Substitutions in a nanobody against an Hpt domain-containing protein

The target is an Hpt domain-containing protein from Gammaproteobacteria.

Target sequence: MIEAEDAVNYDALGALRSVLGLEFADLIRDFNEQMATGLARMEFALAQQDSARIRSIAHTLKGSALSLHCKPLADCCARVERGADQLAVGNEGSLLEDLRDSVRATVRAIDDWIG

Starting nanobody, numbered sequentially rather than by an antibody scheme: QVQLVESGGSLVQPGGSLRLSCAASGRTSSIEAMGWFRQAPGKEREFVAAISRDGDSTNYADSAKGRFTLSRDNTKNTVYLQMNSLKPDDTAVYYCAASDLAFLTRLASLYDYWGQGTQVTVSS

The predicted pose of the binder on its target:
Amino acid sequence: MIEAEDAVNYDALGALRSVLGLEFADLIRDFNEQMATGLARMEFALAQQDSARIRSIAHTLKGSALSLHCKPLADCCARVERGADQLAVGNEGSLLEDLRDSVRATVRAIDDWIG
Amino acid sequence: QVQLVESGGSLVQPGGSLRLSCAASGRTSSIEAMGWFRQAPGKEREFVAAISRDGDSTNYADSAKGRFTLSRDNTKNTVYLQMNSLKPDDTAVYYCAASDLAFLTRLASLYDYWGQGTQVTVSS
Repeated sequence: MIEAEDAVNYDALGALRSVLGLEFADLIRDFNEQMATGLARMEFALAQQDSARIRSIAHTLKGSALSLHCKPLADCCARVERGADQLAVGNEGSLLEDLRDSVRATVRAIDDWIG
Repeated sequence: QVQLVESGGSLVQPGGSLRLSCAASGRTSSIEAMGWFRQAPGKEREFVAAISRDGDSTNYADSAKGRFTLSRDNTKNTVYLQMNSLKPDDTAVYYCAASDLAFLTRLASLYDYWGQGTQVTVSS
């Protein structure tokens, strides 16, 4: 069972913040930009039925999510990566919407945690 | 262990172009991101651009957007930085960097492997 409060491992993210200090804000900015750009590029790749590009983008977003200890988002990216061929032919349509929802929830959770 | 070797640094006139390359060797299967940083004398190392393993995702510093293009060849072990419209402010040692993380971050501390650098000089 995935609980809403588990979108981010806050202890791990806090440890990362302690290590990075002032640079932590830049990392979060990079993360947010990569998520937004990745979703937009994935939508374009879907419109082009380009499963290889969908898979490649999902792989990169998964890595970013893991780097910030956002396991539910990483799992969602993994499902999109595995399902890229089906998405490209118009099946599994909920996977992309699930990814959008997970990105929004994760970005909001981090933003709320930062304060 | 991963080795990164830059090449292509040279002296060019303002407005000129230059192409840098970075070849990765060794245990390269774990590399998920490659990129370029630069350091001018007396300044901190500055992010230039990064590209994903498959070449489908990129991140550019504001100073590079529109002038520099980062690309990979058909092999997954070499990246290129095409630099156009070069300015004296682009004078720096350019370093190739690589990470096991699929995160195209500007933070130098998150890159695991570094080349020795190649000098780019844009004469006024």

All structures and binding outcomes here are computed predictions, not measurements.

The first variant is T105I, in the binder's CDR3, where Thr105 hydrogen-bonds to target Asp30. Put simply, T105I is predicted to make this binder stick far less tightly, and the starting design remains the incumbent. The variant cannot be placed reliably on the target. Isoleucine keeps threonine's branched shape but lacks its hydroxyl, which suggests that the bond to Asp30 matters.

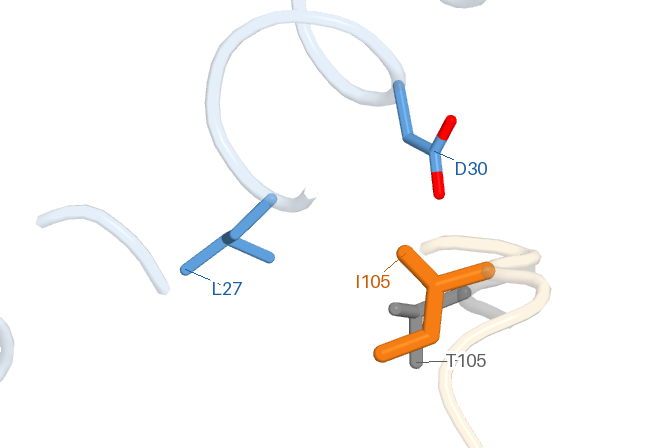
T105I beside target Leu27 and Asp30, with the old side chain in gray, the new one in orange and target residues in blue. Here and below, any dashes link polar atoms that lie close in one sampled model; some don't hold up in repeat predictions, and the text doesn't count them.

S109R changes a CDR3 serine that only grazes target Leu20 and Glu23. This variant behaves as a much improved binder in the prediction and becomes the incumbent. Arg109 lies against both residues, forms a salt bridge with Glu23 and hydrogen-bonds to the backbone of target Val19. Binder Ala102 also gains a backbone-to-backbone bond with target Ser64. Arginine probably succeeds by spanning a gap, offering its aliphatic stem to the leucine and its charge to the glutamate.

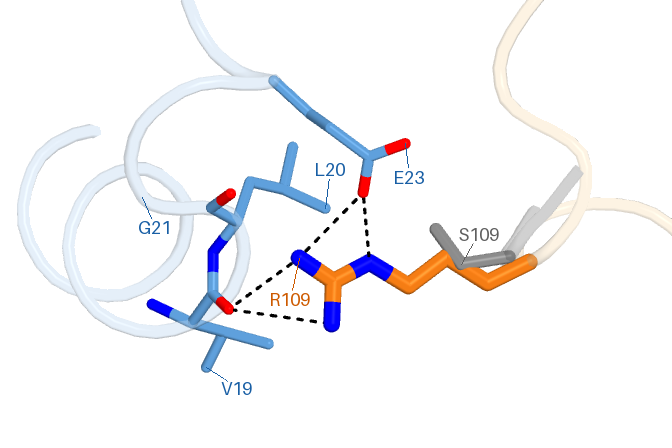
S109R with target Val19, Leu20, Gly21 and Glu23.

R106S replaces a CDR3 arginine that rests on target Asp26 and Asp30 and forms salt bridges with Asp30 and Glu33, close to the like charge of target Arg29. With R106S in place, the binder is predicted to outperform the incumbent, and the substitution is carried forward. Ser106 keeps the backbone hydrogen bond to Asp30 and adds one from its side chain, while binder Phe103 and Leu104 settle against target Gln34. Less bulk and relief from repulsion may outweigh the lost salt bridges.

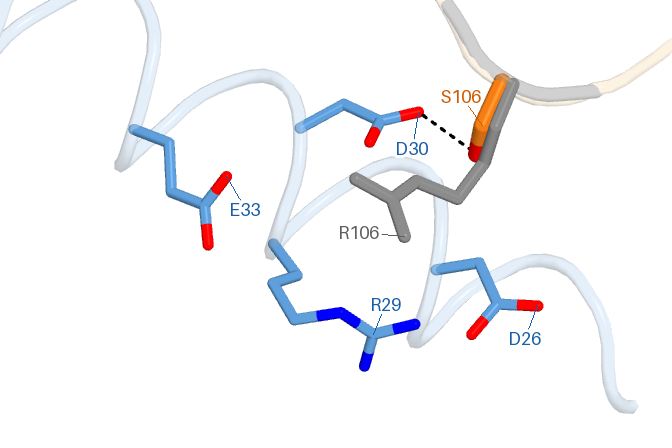
R106S among target Asp26, Arg29, Asp30 and Glu33.

In CDR2, S52N enlarges a serine that lightly brushes target Thr60. Predicted binding for S52N is far worse than the incumbent's, so serine stays. Asn52 gains a hydrogen bond to Thr60, but binder Asp56 loses its salt bridge with target Arg53 and its packing against target Ser56, and binder Phe103 parts from target Gln34. The larger amide may displace the loop, costing more than its new bond returns.

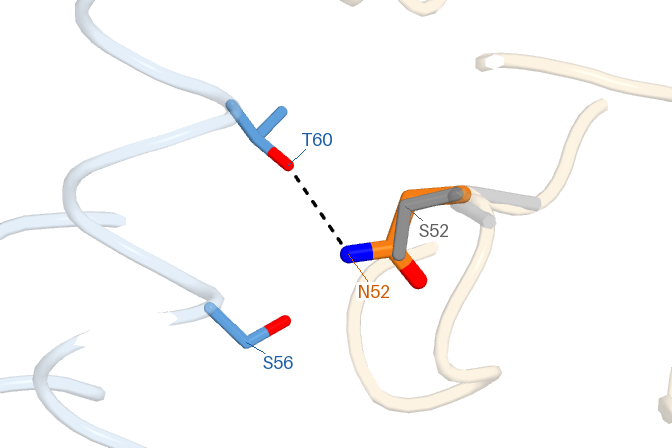
S52N near target Ser56 and Thr60.

S99G removes the side chain of a CDR3 serine that has no lasting contact with the target. Should S99G be adopted, the target is expected to be held about equally tightly, and the incumbent stands. Glycine makes no lasting contact either, so the hydroxyl seems dispensable here.

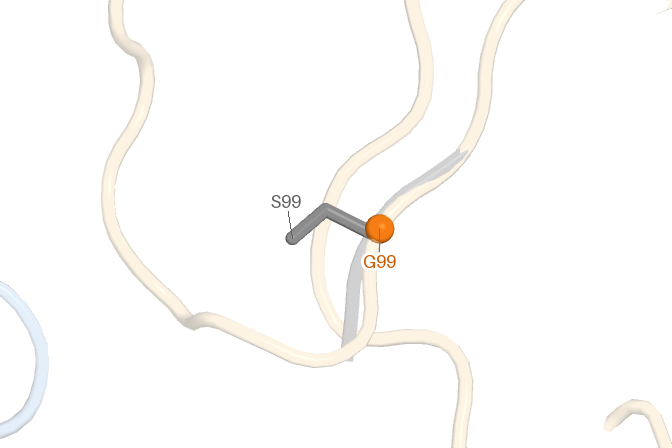
S99G, with no target residue near enough to draw.

T105K puts a lysine in place of the CDR3 threonine that bonds to target Asp30. In short, the modelled binder sticks far less tightly, and Thr105 is retained. No dependable bound arrangement emerges, so there are no new contacts to read. A positive charge could in principle pair with aspartate, but lysine is probably too long to reproduce threonine's close hydrogen bond.

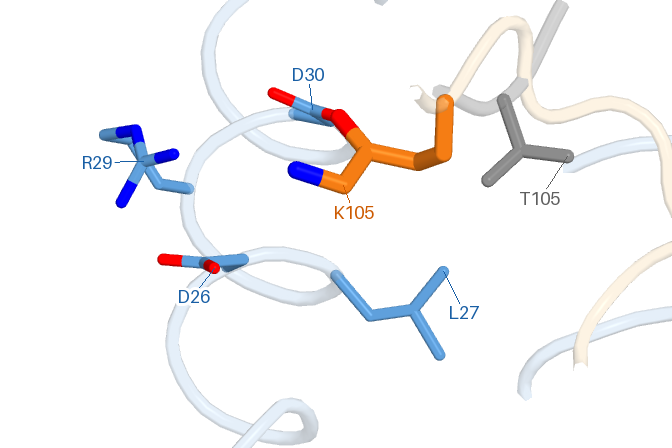
T105K with target Asp26, Leu27, Arg29 and Asp30.

L101G strips a CDR3 leucine that just reaches target Ser67. The variant behaves as a binder about equivalent to the incumbent in the prediction and is not kept. Gly101 has no persistent contact, and binder Leu104 shifts its packing from target Gln34 to Thr60. The leucine at 101 appears to contribute little.

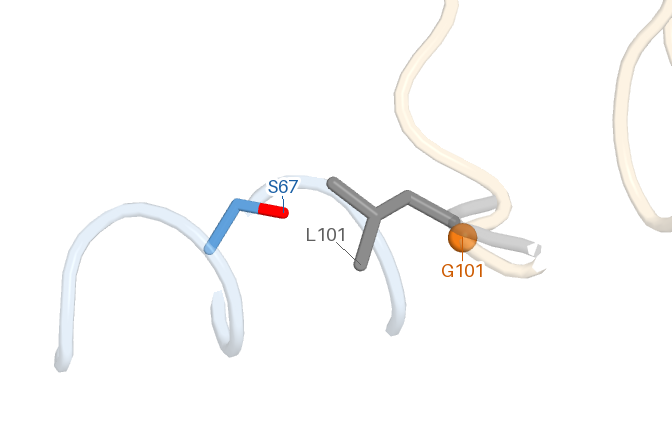
L101G beside target Ser67.

S57L alters a CDR2 serine in marginal contact with target Arg41, Ile57 and Thr60. With S57L in place, the binder outperforms the incumbent in predicted binding and replaces it. Leu57 packs against all three residues and target Thr37. Elsewhere, binder Arg53 gains a hydrogen bond to target His59 and binder Ala102 meets target Gly63, though binder Asp56 and Phe103 lose some packing. Leucine likely fills a partly nonpolar hollow between helices that serine leaves open.

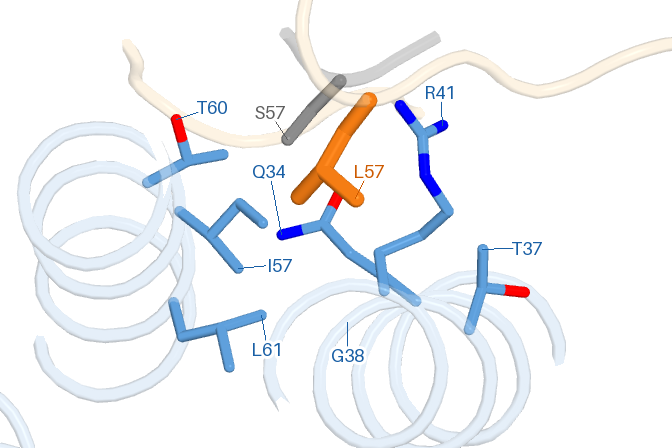
S57L among target Gln34, Thr37, Gly38, Arg41, Ile57, Thr60 and Leu61.

R53K exchanges the binder's own Arg53, in CDR2, which lies against target His59 and hydrogen-bonds to it. Computed binding for R53K is about equal to the incumbent's, and arginine stays. Lys53 makes no sustained contact, and binder Ala102 moves off target Gly63. The arginine's contacts thus seem to add little.

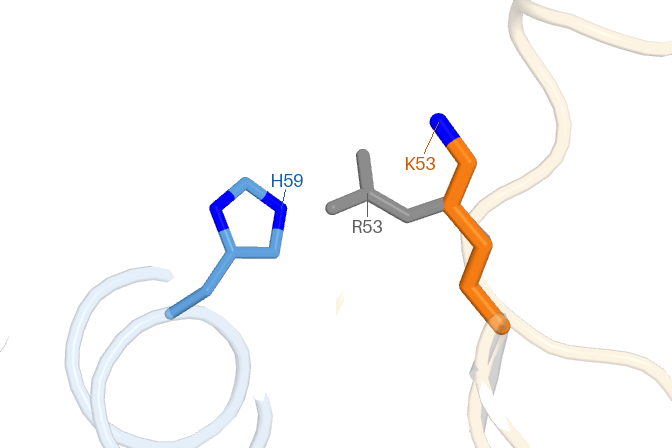
R53K beside target His59.

F103L replaces the CDR3 ring that sits on target Leu27, Asp30, Phe31, Ser64 and Leu68. Were F103L adopted, the predicted hold on the target would be much the same, so the incumbent is unchanged. Leu103 retains Leu27, Phe31 and Ser64 and picks up target Gln34, while giving up Asp30 and Leu68. This largely hydrophobic patch apparently does not require an aromatic partner.

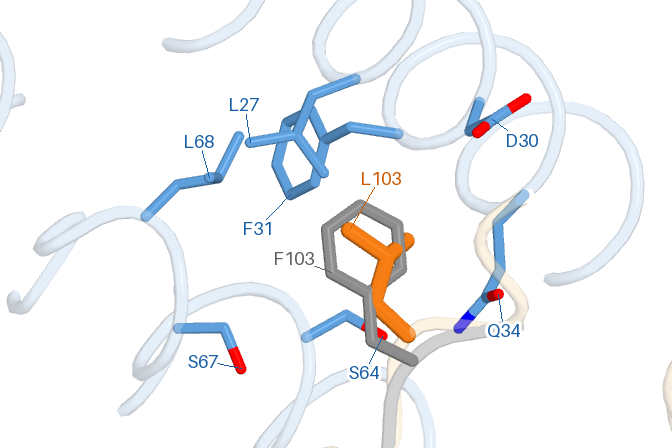
F103L against target Leu27, Asp30, Phe31, Gln34, Ser64, Ser67 and Leu68.

S106Y changes the CDR3 serine that bonds to target Asp30 through both backbone and side chain. Put simply, S106Y is predicted to make the binder stick much less tightly, and it is dropped. Tyr106 keeps only the backbone bond. Binder Phe103 also loses contact with Asp30, and binder Ala102 loses its backbone-to-backbone bond with target Ser64, despite gaining other contacts. Since serine beats both arginine and tyrosine, the position probably suits a small hydrogen-bond donor.

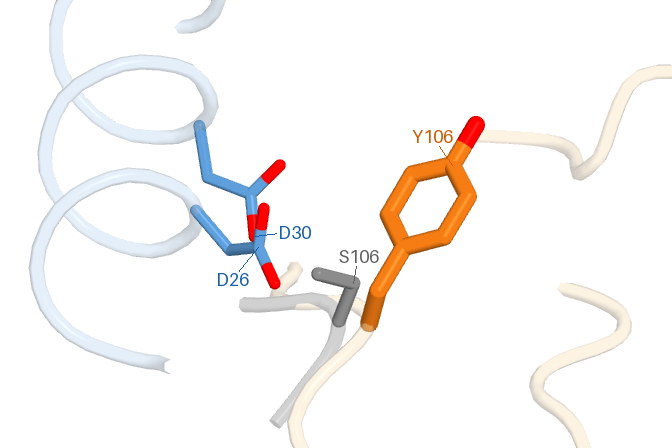
S106Y with target Asp26 and Asp30.

F103I puts a branched aliphatic side chain where the CDR3 phenylalanine covers target Leu27, Asp30, Phe31, Ser64 and Leu68. Variant F103I behaves, as modelled, much like the incumbent and is not taken up. Ile103 keeps all those partners and adds target Ser67, again suggesting that hydrophobic bulk matters more than exact shape. Binder Glu32 loses its contacts with target His59, at no evident net cost.

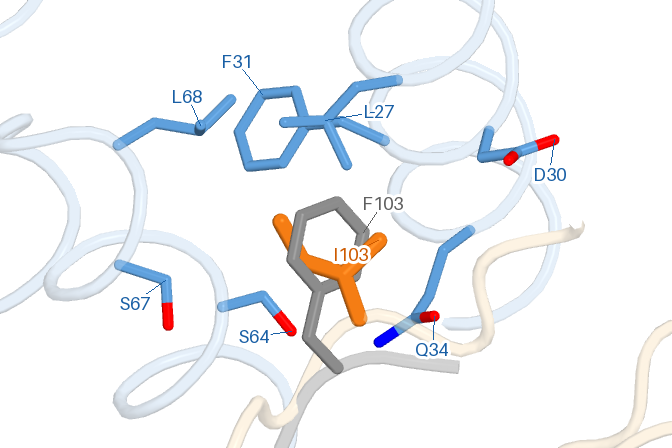
F103I against target Leu27, Asp30, Phe31, Gln34, Ser64, Ser67 and Leu68.

D56N neutralizes a CDR2 aspartate that has a salt bridge with target Arg53, a hydrogen bond to target Ser56 and a backbone bond to target Arg41. With D56N in place, the binder roughly matches the incumbent in predicted binding, and Asp56 remains. Asn56 loses the salt bridge and the Arg41 bond, but still lies against target Arg53 and hydrogen-bonds to it and to Ser56. Neutral polar contacts seem sufficient here.

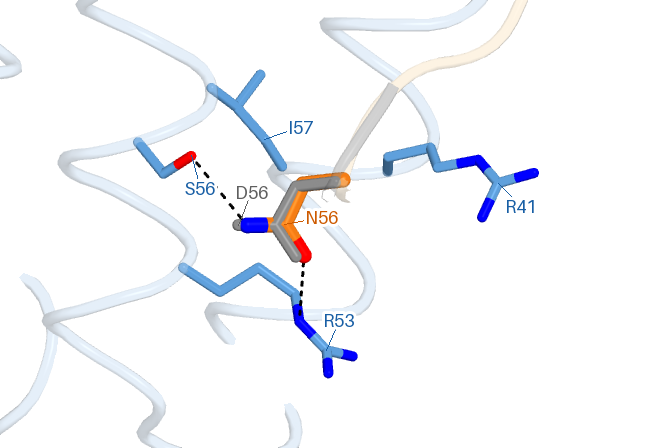
D56N with target Arg41, Arg53, Ser56 and Ile57.

T105Y swaps the CDR3 threonine bonded to target Asp30 for a large aromatic residue. Predicted binding for T105Y is worse than the incumbent's, and the variant is set aside. Tyr105 lies on target Leu27, Asp30, Phe31, Ser64 and Leu68, and hydrogen-bonds to Ser67 and the Ser64 backbone. That is the patch binder Phe103 occupies in the incumbent, so the loop probably has to rearrange. The bond to Asp30 is gone, as are the contacts between binder Arg53 and target His59, and the new packing evidently does not compensate.

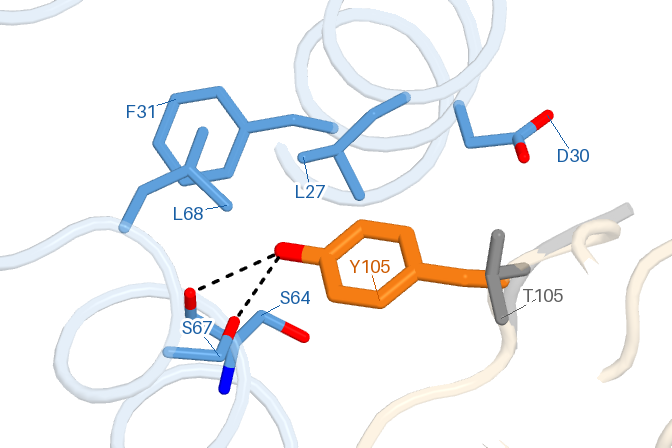
T105Y among target Leu27, Asp30, Phe31, Ser64, Ser67 and Leu68.

L57Q places a polar amide where the CDR2 leucine nestles among target Thr37, Arg41, Ile57 and Thr60. Should L57Q be adopted, the target is expected to be held more weakly, so leucine is kept. Gln57 retains only the contact with Thr60. With serine and glutamine both behind leucine, the site seems to reward nonpolar surface rather than length alone.

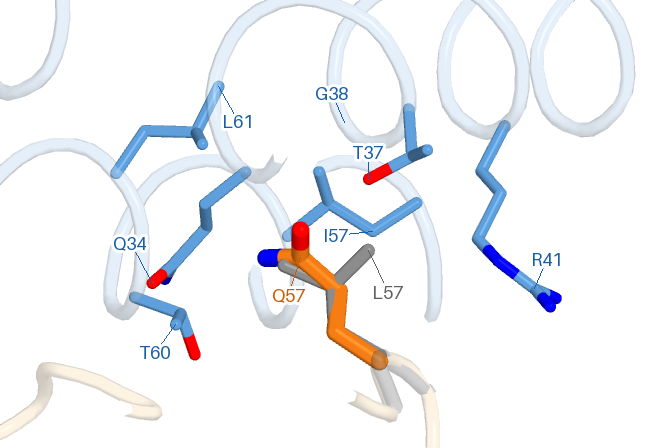
L57Q among target Gln34, Thr37, Gly38, Arg41, Ile57, Thr60 and Leu61.

L101V shortens the CDR3 leucine that skims target Ser67. In plain terms, the modelled binder sticks about as well as before, and the incumbent stays. Val101 only brushes target Gly63 and Ser67, and binder Ala102 loses its packing against Gly63. As with glycine, the result points to a tolerant position at the edge of the interface.

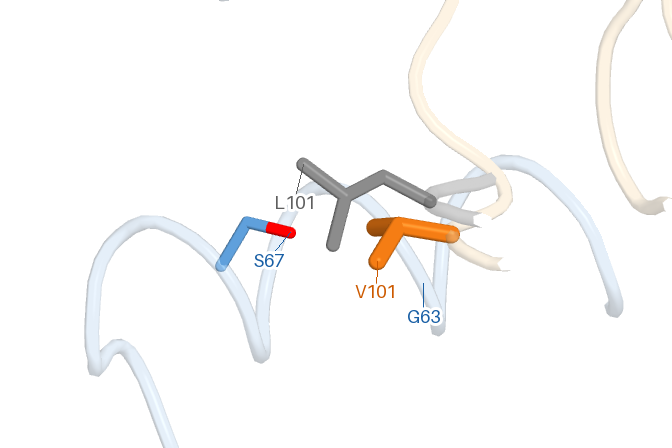
L101V near target Gly63 and Ser67.

In CDR1, E32T replaces a glutamate that rests against target His59 and hydrogen-bonds to it. The variant behaves as a severely compromised binder in the prediction and is discarded. Thr32 has no stable target contact, and packing is lost across CDR2: binder Arg53 with target His59, binder Asp56 with target Arg53, and binder Leu57 with target Arg41. Threonine is probably too short to reach His59, but F103I loses that contact without penalty, so it cannot be the whole explanation. Glu32 may also help to position CDR2.

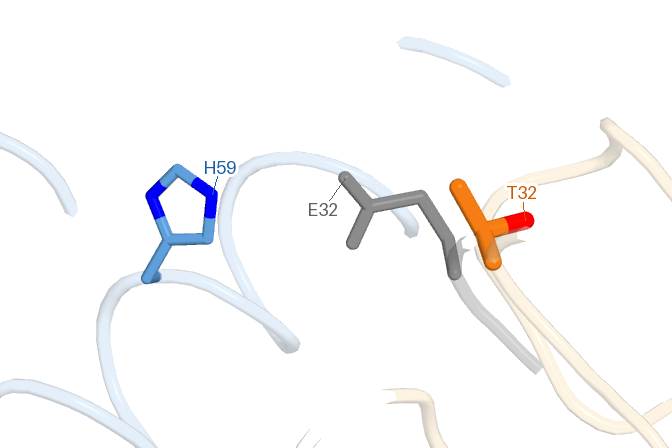
E32T beside target His59.

The best design carries S57L, R106S and S109R, has a confidently modelled interface, and is predicted to bind far better than the starting nanobody.

Final sequence: QVQLVESGGSLVQPGGSLRLSCAASGRTSSIEAMGWFRQAPGKEREFVAAISRDGDLTNYADSAKGRFTLSRDNTKNTVYLQMNSLKPDDTAVYYCAASDLAFLTSLARLYDYWGQGTQVTVSS

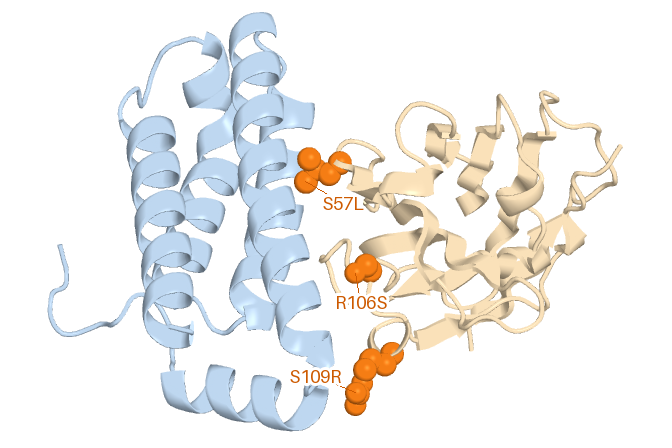
The final complex, with the target in pale blue, the binder in pale orange and the side chains changed by S57L, R106S and S109R as orange spheres.

The predictions favor a binder that covers this helical face with CDR3 and CDR2, supported by Glu32 in CDR1 next to target His59. In CDR3 they favor small hydroxyl side chains at 105 and 106 to bond with target Asp30, and an arginine at 109 to reach target Leu20 and Glu23. Position 103 suits a sizeable hydrophobic residue over target Leu27 and Phe31, with phenylalanine, leucine and isoleucine about equal. Binder Ala102 and Leu104 supply backbone bonds and Leu107 supplies packing, but their preferences are untested. In CDR2, the favored arrangement is leucine at 57 against target Thr37, Arg41, Ile57 and Thr60, a small serine at 52, and either aspartate or asparagine at 56.

Binder positions 53, 99 and 101 tolerate the substitutions tried without gaining from them. The predictions argue against replacing Thr105, putting bulk at 106, enlarging Ser52 to asparagine, making 57 polar or shortening Glu32 to threonine. They also suggest judging a new hydrogen bond or salt bridge by whether its side chain fits without disturbing the contacts around it.